The target is a four-helix bundle copper-binding protein from Alkalibacterium, or possibly one domain of it: MTAKAEKLMDAVYACVGACNHCYEACLQEEAIDMLRACIRSNKDCADICTNVLAYKGREEFLDYDLVKLCENSCQACAKDCEEHEDMEHCQKCAKACNDCAEACHDYINA

The starting design is an 89-residue minibinder: DIREENKKILLKMMRRQREKAEEVLKEYFSEDDEDEKAAFLRGFTFMADIMIPYLEKNGDDDFYSFAIAFLRLQREFDPVVEKLEKEEQ

The predicted pose of the binder on its target:
């Protein structure tokens, strides 16, 4: 696995974990109605990232269009999570998603 | 607009994979072949032919559901094609 692919997969792996954690934490909040976009984005982003992660060790078959979809999905999720400045799990998820989007961008353009 | 770009990317991937499925069906199977791989590929093209026009006309709320379903089918698709191509060697 190349250094470029390793950076991508590390960021994608971290993003899946952060999105799954944030998803579950959001469902425990009393203000769940305000978190619907974040909840939906966390699930969708984690699912897309999981599909990228399935190519770990087989990166020569990784479709750049899938990586772009992952980049865009992470950017959208980060924006949804950033709106909740008072919720640590949302801010941690936003950071992981922004890091993942950057890794996706770098992978496509390297 | 990120949502519109993602929709275009997904449609591009679905069309490309639908075209590949048709090519594989024509190359490796007769039209009435009952092999389980052929059945999967025919089912994939049938669903793609329904879903692509629907997604083109409808809003973004259906996008991620379609994306997840398609990507999971693609993961099943890739091993099927790889095995068939190796058997030709």
């Amino acid at each position: 696995m190349t250094a470029k692919a390793e950076k991508l997969m590390d960021a994608v792996y971290a993003c899946v974990g952060a999105c799954n954690h944030c998803y579950e934490a959001c469902l425990q909040e009393e203000a769940i109605d305000m978190l619907r976009a974040c909840i939906r984005s966390n699930k969708d982003c984690a699912d897309i990232c999981t599909n990228v992660l399935a190519y770990k060790g087989r990166e020569e078959f990784l479709d750049y269009d899938l990586v772009k979809l992952c980049e865009n999905s992470c950017q959208a999720c980060a924006k949804d999570c950033e709106e909740h400045e008072d919720m640590e799990h949302c801010q941690k998820c936003a950071k992981a998603c922004n890091d993942c989007a950057e890794a996706c961008h770098d992978y496509i353009n390297a | 607009d990120i949502r519109e770009e993602n929709k275009k990317i997904l449609l591009k991937m679905m069309r490309r994979q639908r075209e590949k499925a048709e090519e594989v069906l024509k190359e490796y199977f007769s039209e009435d072949d009952e092999d389980e791989k052929a059945a999967f590929l025919r089912g994939f093209t049938f669903m793609a032919d329904i879903m692509i026009p629907y997604l083109e006309k409808n809003g973004d709320d259906d996008f991620y559901s379609f994306a997840i379903a398609f990507l999971r089918l693609q993961r099943e698709f890739d091993p099927v094609v790889e095995k068939l191509e190796k058997e030709e060697q």

The site is mostly helical, with target R58 and D63 in loops. It mixes charged residues such as R40, D44, D47 and D65 with hydrophobic ones such as I48, F61, L66 and L69. The binder meets it mainly through helices 1 and 3. Every structure and binding outcome here is computed, and none has been measured. All mutations are in the binder, and each variant is compared with the incumbent, the best design up to that point.

What does I9Q+R16H do to helix 1? I9 lies against target D65, K68 and L69, while R16 forms salt bridges with D63 and D65. Predicted affinity is far lower, and the binder can no longer be placed reliably. Giving up a hydrophobic contact and a full positive charge is the likely cause, though their effects cannot be separated.

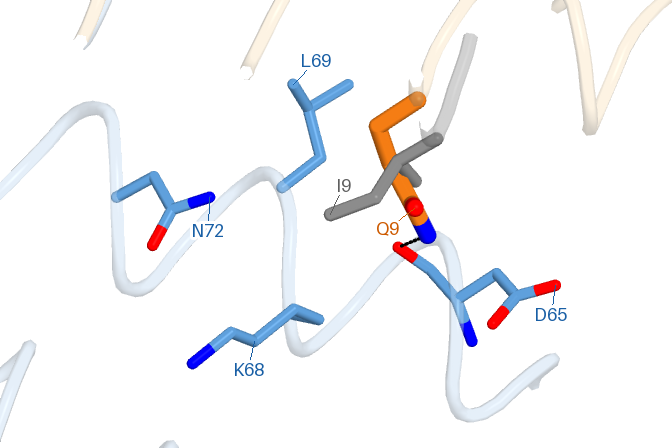
I9Q beside target D65, K68, L69 and N72, with the old side chain in gray, the new one in orange and target residues in blue. Each close-up shows one of several predicted models, with close polar atoms joined by dashes; some don't hold up in repeat predictions, and the text doesn't count them.

How does I68M+D78S fare on helix 3? I68 touches target D47, and D78 hydrogen-bonds to Y55. This variant is expected to be a stronger binder and becomes the incumbent. M68 reaches I48 as well as D47, S78 rests against F61, and binder Q74 gains a hydrogen bond to D63, although binder E5 loses its salt bridge to K68. Flexible methionine may fit the hydrophobic surface better, but either mutation could be responsible.

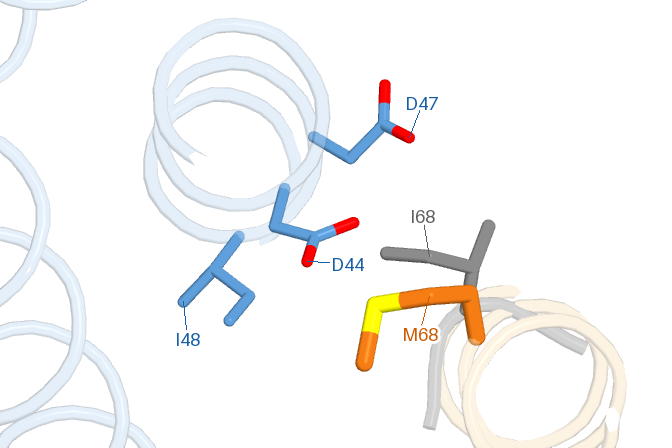
I68M with target D44, D47 and I48.

What happens with Q74M, at the glutamine that hydrogen-bonds to target D63? Predicted binding is essentially unchanged, so Q74 stays. Methionine only grazes Y55 and D63, which suggests that the hydrogen bond contributes little.

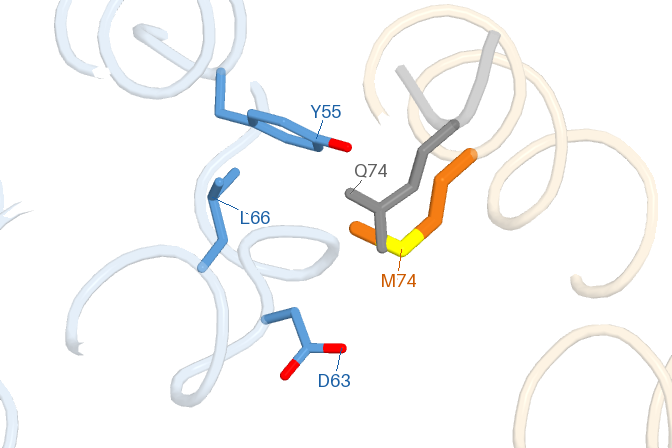
Q74M with target Y55, D63 and L66.

Does E82Q make a difference? In the incumbent, E82 sits against target F61. Predicted affinity holds steady, and the mutation is not kept. The similarly shaped glutamine makes the same contact, which apparently needs no charge.

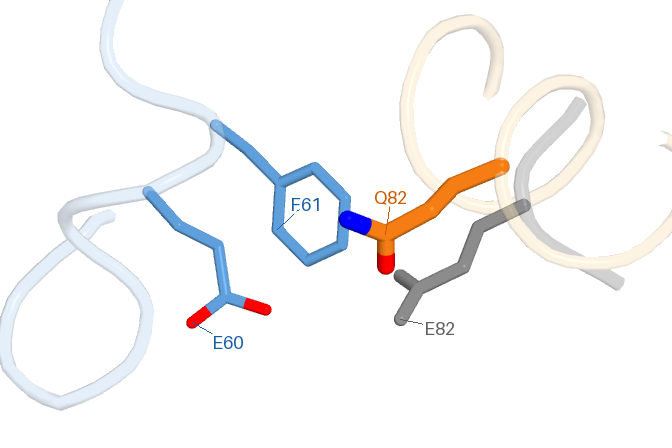
E82Q near target E60 and F61, with the old binder superimposed on the new pose.

What about L10F+Q74M? L10, on helix 1, has no consistent contact with the target, and Q74 has its bond to D63. The pair leaves predicted binding about where it was and is set aside. F10 brushes target L69 and M74 brushes Y55, probably too lightly to matter.

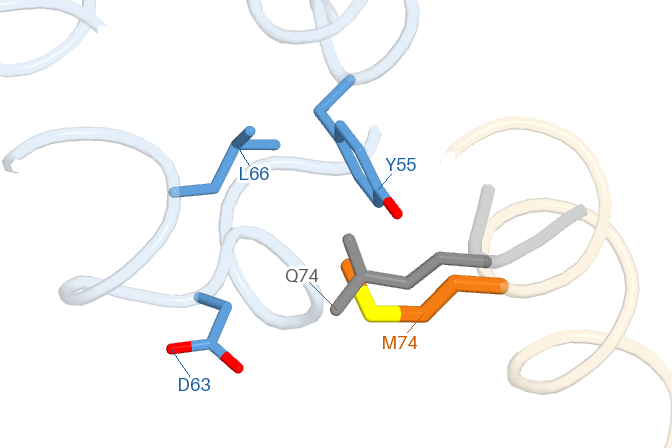
Q74M, from L10F+Q74M, with target Y55, D63 and L66.

How does the interface respond to K12I? K12 lies along target D65 and forms a salt bridge with it. There is no real change in predicted affinity, and lysine stays. I12 hardly reaches D65, while binder M13 picks up L69. That contact may compensate, or the bridge may be worth little with binder R16 also paired to D65.

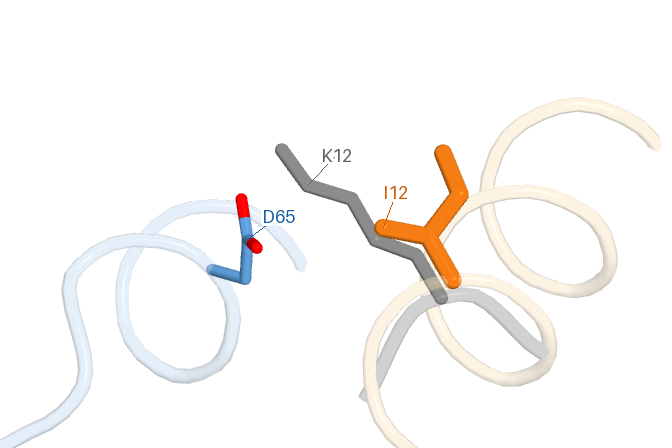
K12I with target D65.

Does side-chain length matter in E5D? E5 now only skims target K68 and N72. Predicted binding is unchanged, and the incumbent stands. The shorter aspartate keeps a faint contact with N72, as might be expected at the edge of an interface.

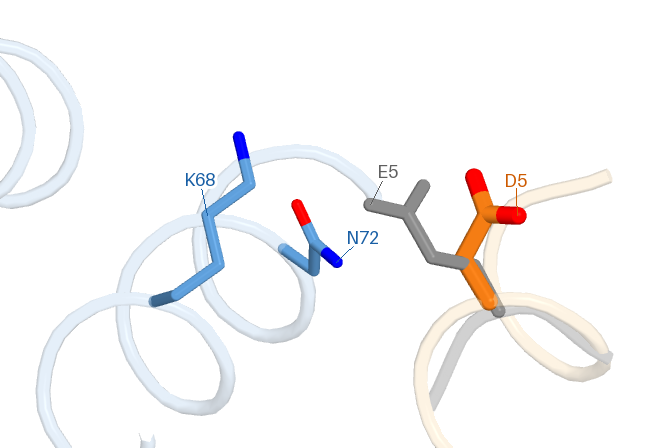
E5D with target K68 and N72.

What comes of N6W? N6 touches target L69 and hydrogen-bonds to N72. The variant is expected to be a weaker binder. Tryptophan contacts L69 and S73 but loses the hydrogen bond, so this spot seems to suit a small polar group better than a bulky ring.

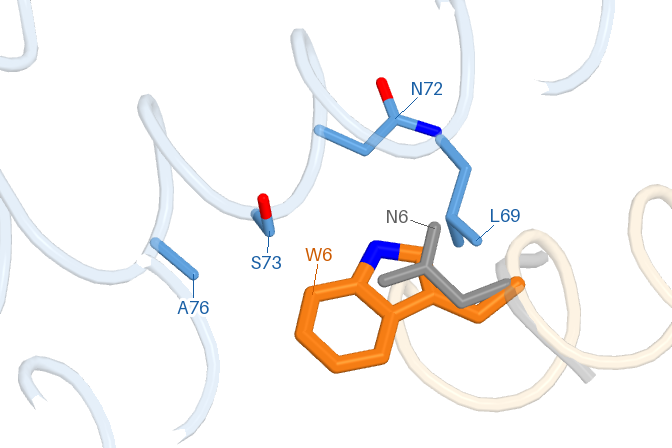
N6W with target L69, N72, S73 and A76.

What does R75E+P79R+E82Q do farther along helix 3? R75 hydrogen-bonds to target N51 and lies over A54 and Y55, P79 touches R58, and E82 touches F61. Predicted binding is improved, and all three mutations carry forward. E75 retains the A54 and Y55 contacts, R79 lies against R58 despite their like charges, and both Q82 and binder S78 hydrogen-bond to R58. Those bonds may help, as may removing a proline from a helix. E82Q made no difference alone, but no single mutation can be credited here.

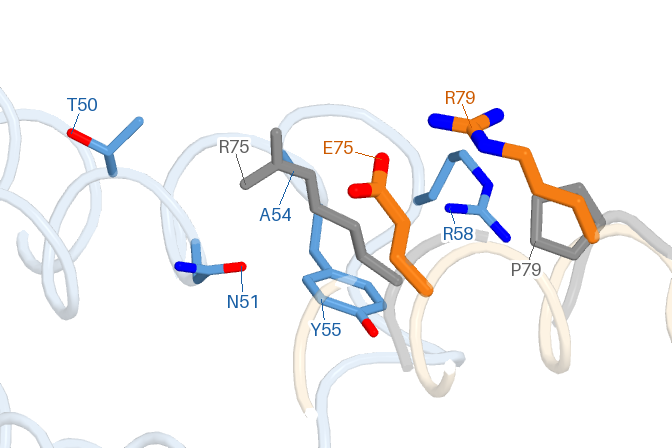
R75E and P79R with target T50, N51, A54, Y55 and R58.

What if R79E reverses the charge that sits against target R58? Predicted affinity is much lower. Both E79 and binder E75 form salt bridges with R58, but E75 leaves Y55, and binder S78 loses its bond to R58 and its contact with F61. The new charge pairs appear to come at the expense of a better arrangement around them.

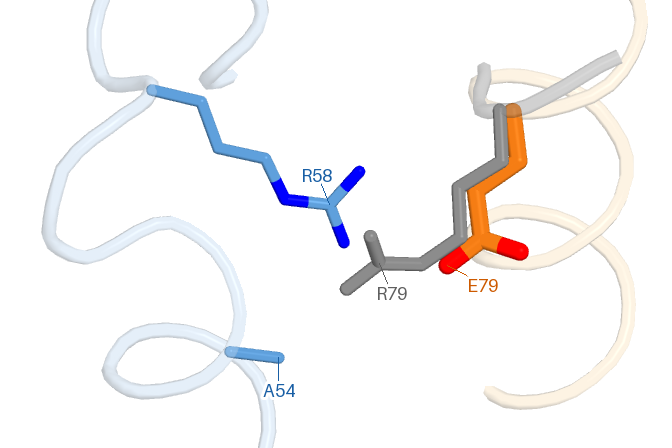
R79E with target A54 and R58.

How does E75D compare? E75 rests on target A54 and Y55. This variant is expected to be a far weaker binder. Aspartate scarcely reaches Y55, and binder S78 again loses F61. Since the charge is the same, reach is the likely issue: both arginine and glutamate are long enough to cover this patch.

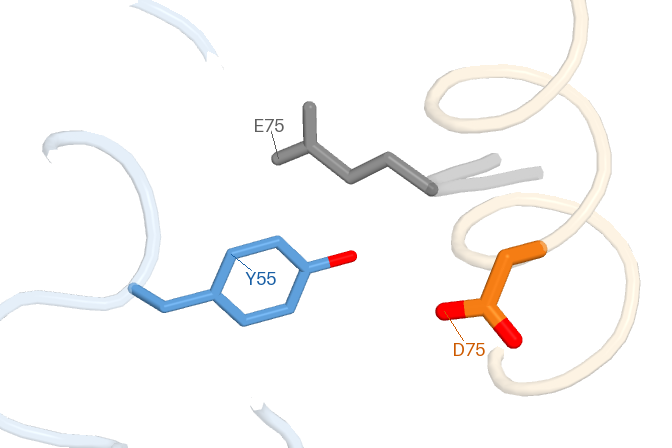
E75D near target Y55, with the old binder overlaid on the new pose.

What does an aromatic ring do in M68Y? M68 contacts target D47 and I48. Predicted binding is reduced. Tyrosine touches only D47, as the original isoleucine did, suggesting that methionine's slender, flexible chain is what allows it to reach I48.

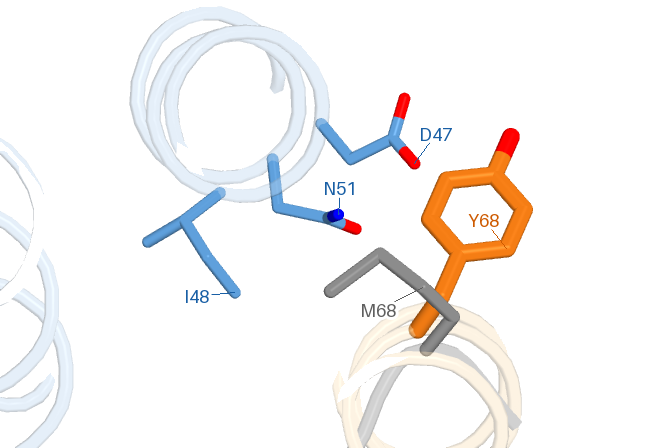
M68Y with target D47, I48 and N51.

What is the effect of E5S? In the current incumbent, E5 hydrogen-bonds to target N72. Predicted affinity is about the same, and E5 stays. Serine makes only a glancing contact with N72, so neither the charge nor the bond seems important.

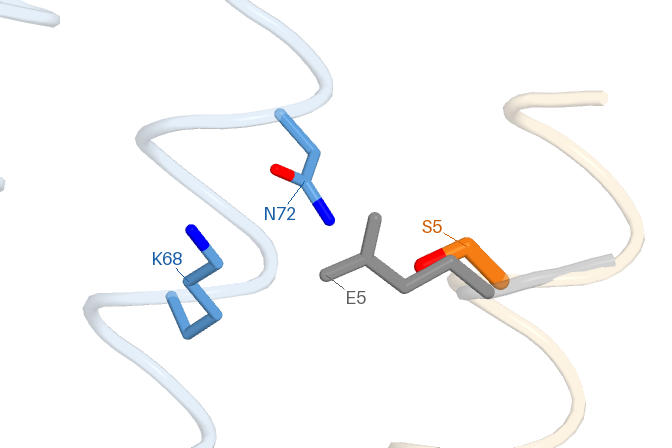
E5S with target K68 and N72.

How does E5L+F63P+L71V play out? E5 bonds to target N72, F63 grazes L69, and L71 sits against N51 and L66. Predicted binding is sharply reduced. L5 only brushes N72, P63 has no stable contact, and V71 loses L66. Binder Y64 gains a hydrogen bond to the backbone of D44, but Q74, E75 and S78 lose their contacts with D63, Y55 and F61, respectively. Given the tolerance at position 5, the likelier causes are the shorter valine and a proline that may distort helix 3.

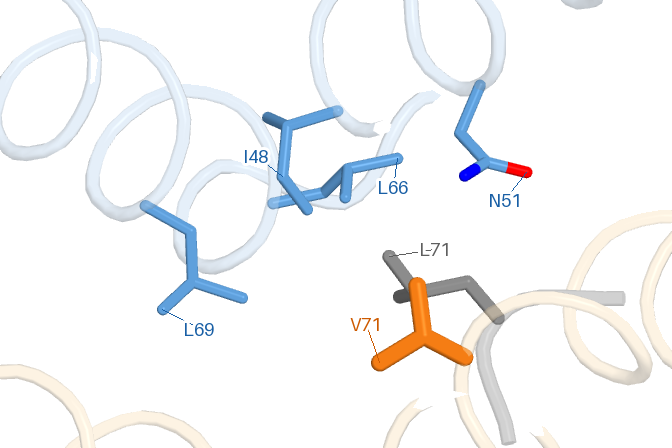
L71V with target I48, N51, L66 and L69.

What does I2T change near the binder's N-terminus? I2 leans on target N72. Predicted binding is effectively unchanged, and isoleucine is retained. Threonine makes no lasting contact, so this position appears to contribute little.

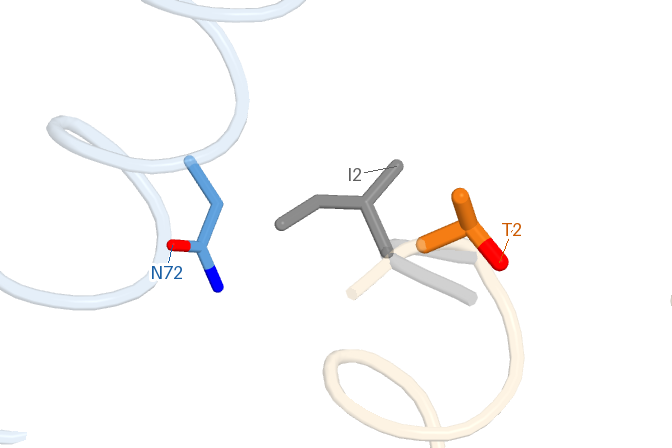
I2T with target N72.

What happens when Y64W enlarges the ring that touches target D44 and I48? Predicted affinity is far higher, and this variant takes over as the incumbent. W64 keeps both contacts and extends to L69 and S73. Around it, binder M68 gains N51, L71 shifts its packing from N51 to I48, and D62 forms a salt bridge with R40, while binder R3 no longer sits near that like charge. The broad indole probably fills the space between I48 and L69 more completely and helps seat the helix.

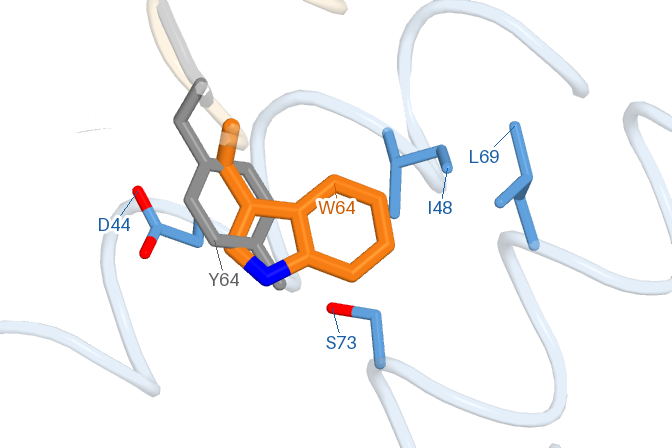
Y64W with target D44, I48, L69 and S73.

How does V81T fare? V81 lies against target F61. The variant is expected to be a weaker binder. Threonine has no dependable contact, binder L71 loses I48 and its backbone hydrogen bond to N51, and binder R79 loses a bond to the backbone of A54. Valine and threonine are similar in size, so a hydroxyl in place of a methyl probably suits the phenyl ring poorly.

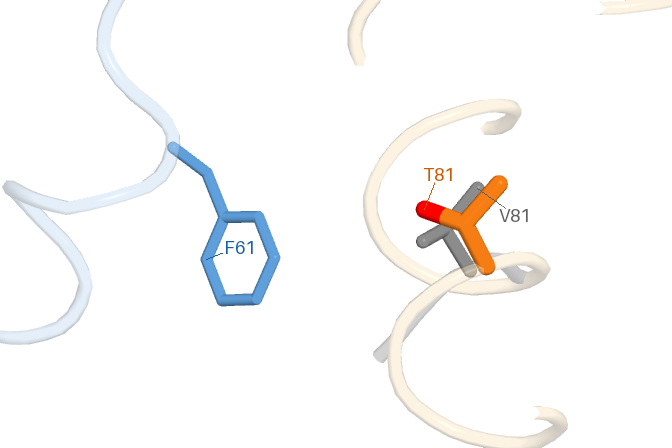
V81T with target F61.

What follows from M51S+W64F? M51, on helix 2, has no regular contact with the target, whereas W64 spans D44, I48, L69 and S73. Predicted affinity is lower. S51 also stays clear of the target, and F64 touches only D44 and D47. Binder L71 slips from I48 back to N51, M68 loses N51, and the bridge from D62 to target R40 disappears. The smaller ring is the likely cause, though M51S could affect the binder's own fold.

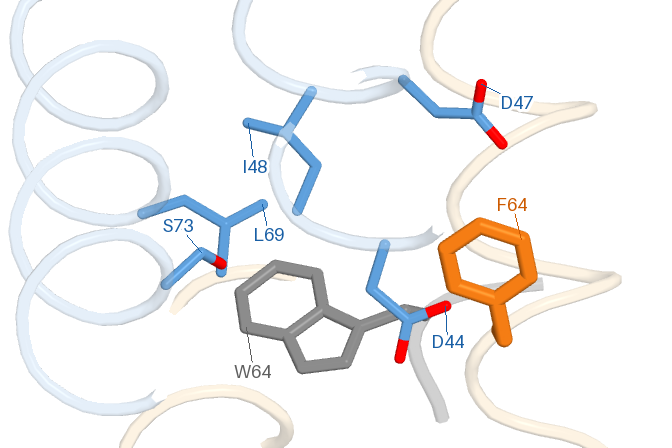
W64F, from M51S+W64F, with target D44, D47, I48, L69 and S73.

And W64F+V81T+E85I? W64 covers target D44, I48, L69 and S73, V81 rests on F61, and E85 just grazes F61. Predicted binding is greatly reduced. The pose shifts, F64 retains only I48 and L69, and neither T81 nor I85 holds a contact. Binder M68 loses D47, L71 loses I48, and D61 replaces D62 as the partner of target R40, which binder R3 approaches again. Weakening both ends of helix 3 plausibly unseats it, although the part played by E85I is unknown.

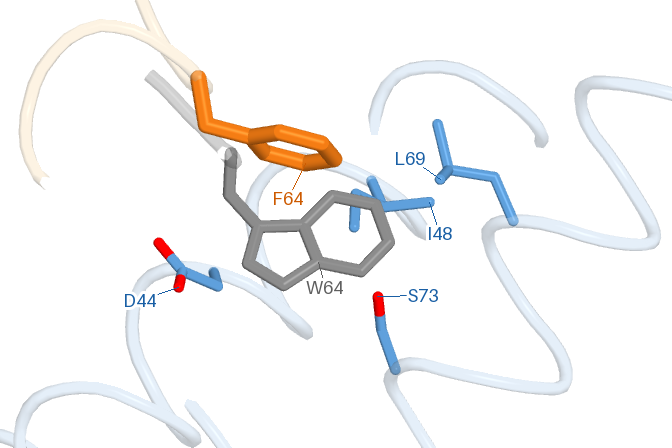
W64F, from W64F+V81T+E85I, with target D44, I48, L69 and S73.

The best design overall carries Y64W+I68M+R75E+D78S+P79R+E82Q, all on helix 3. It has a confidently modelled interface and is expected to be a much stronger binder than the starting design.

Its sequence is: DIREENKKILLKMMRRQREKAEEVLKEYFSEDDEDEKAAFLRGFTFMADIMIPYLEKNGDDDFWSFAMAFLRLQEEFSRVVQKLEKEEQ

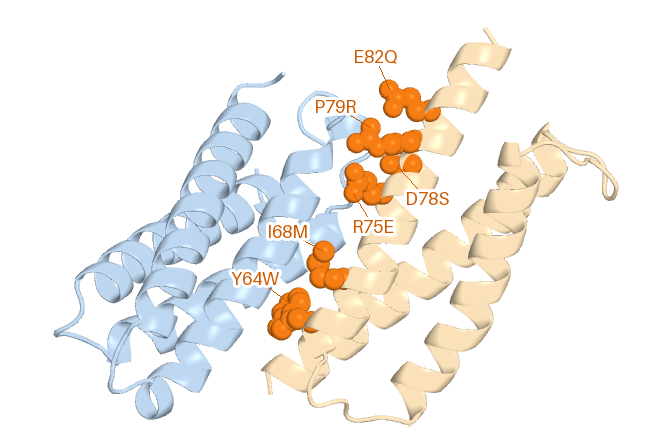
The final complex, with the target in pale blue, the binder in pale orange and side chains that differ from the start as orange spheres.

For this target, the predictions favor a helix that fits closely from I48 and L69 across to F61. Tryptophan at binder position 64 gives the clearest single gain, supported by flexible methionine at 68 and probably leucine at 71. Position 75 needs enough length to reach target A54 and Y55, and position 81 prefers a nonpolar side chain against F61. Around target R58, the favored combination is binder S78, R79 and Q82.

On helix 1, the predictions favor a small hydrogen-bonding residue at position 6 and keeping I9 and R16, though those two were only changed together. Binder positions 2, 5, 10, 12 and 74 look more forgiving. The changes to avoid are bulky rings at 6 or 68, a smaller ring at 64, aspartate at 75, threonine at 81 and probably proline at 63. Glutamate at 79 is also disfavored, even though it pairs with target R58: a salt bridge can cost more in surrounding contacts than it adds.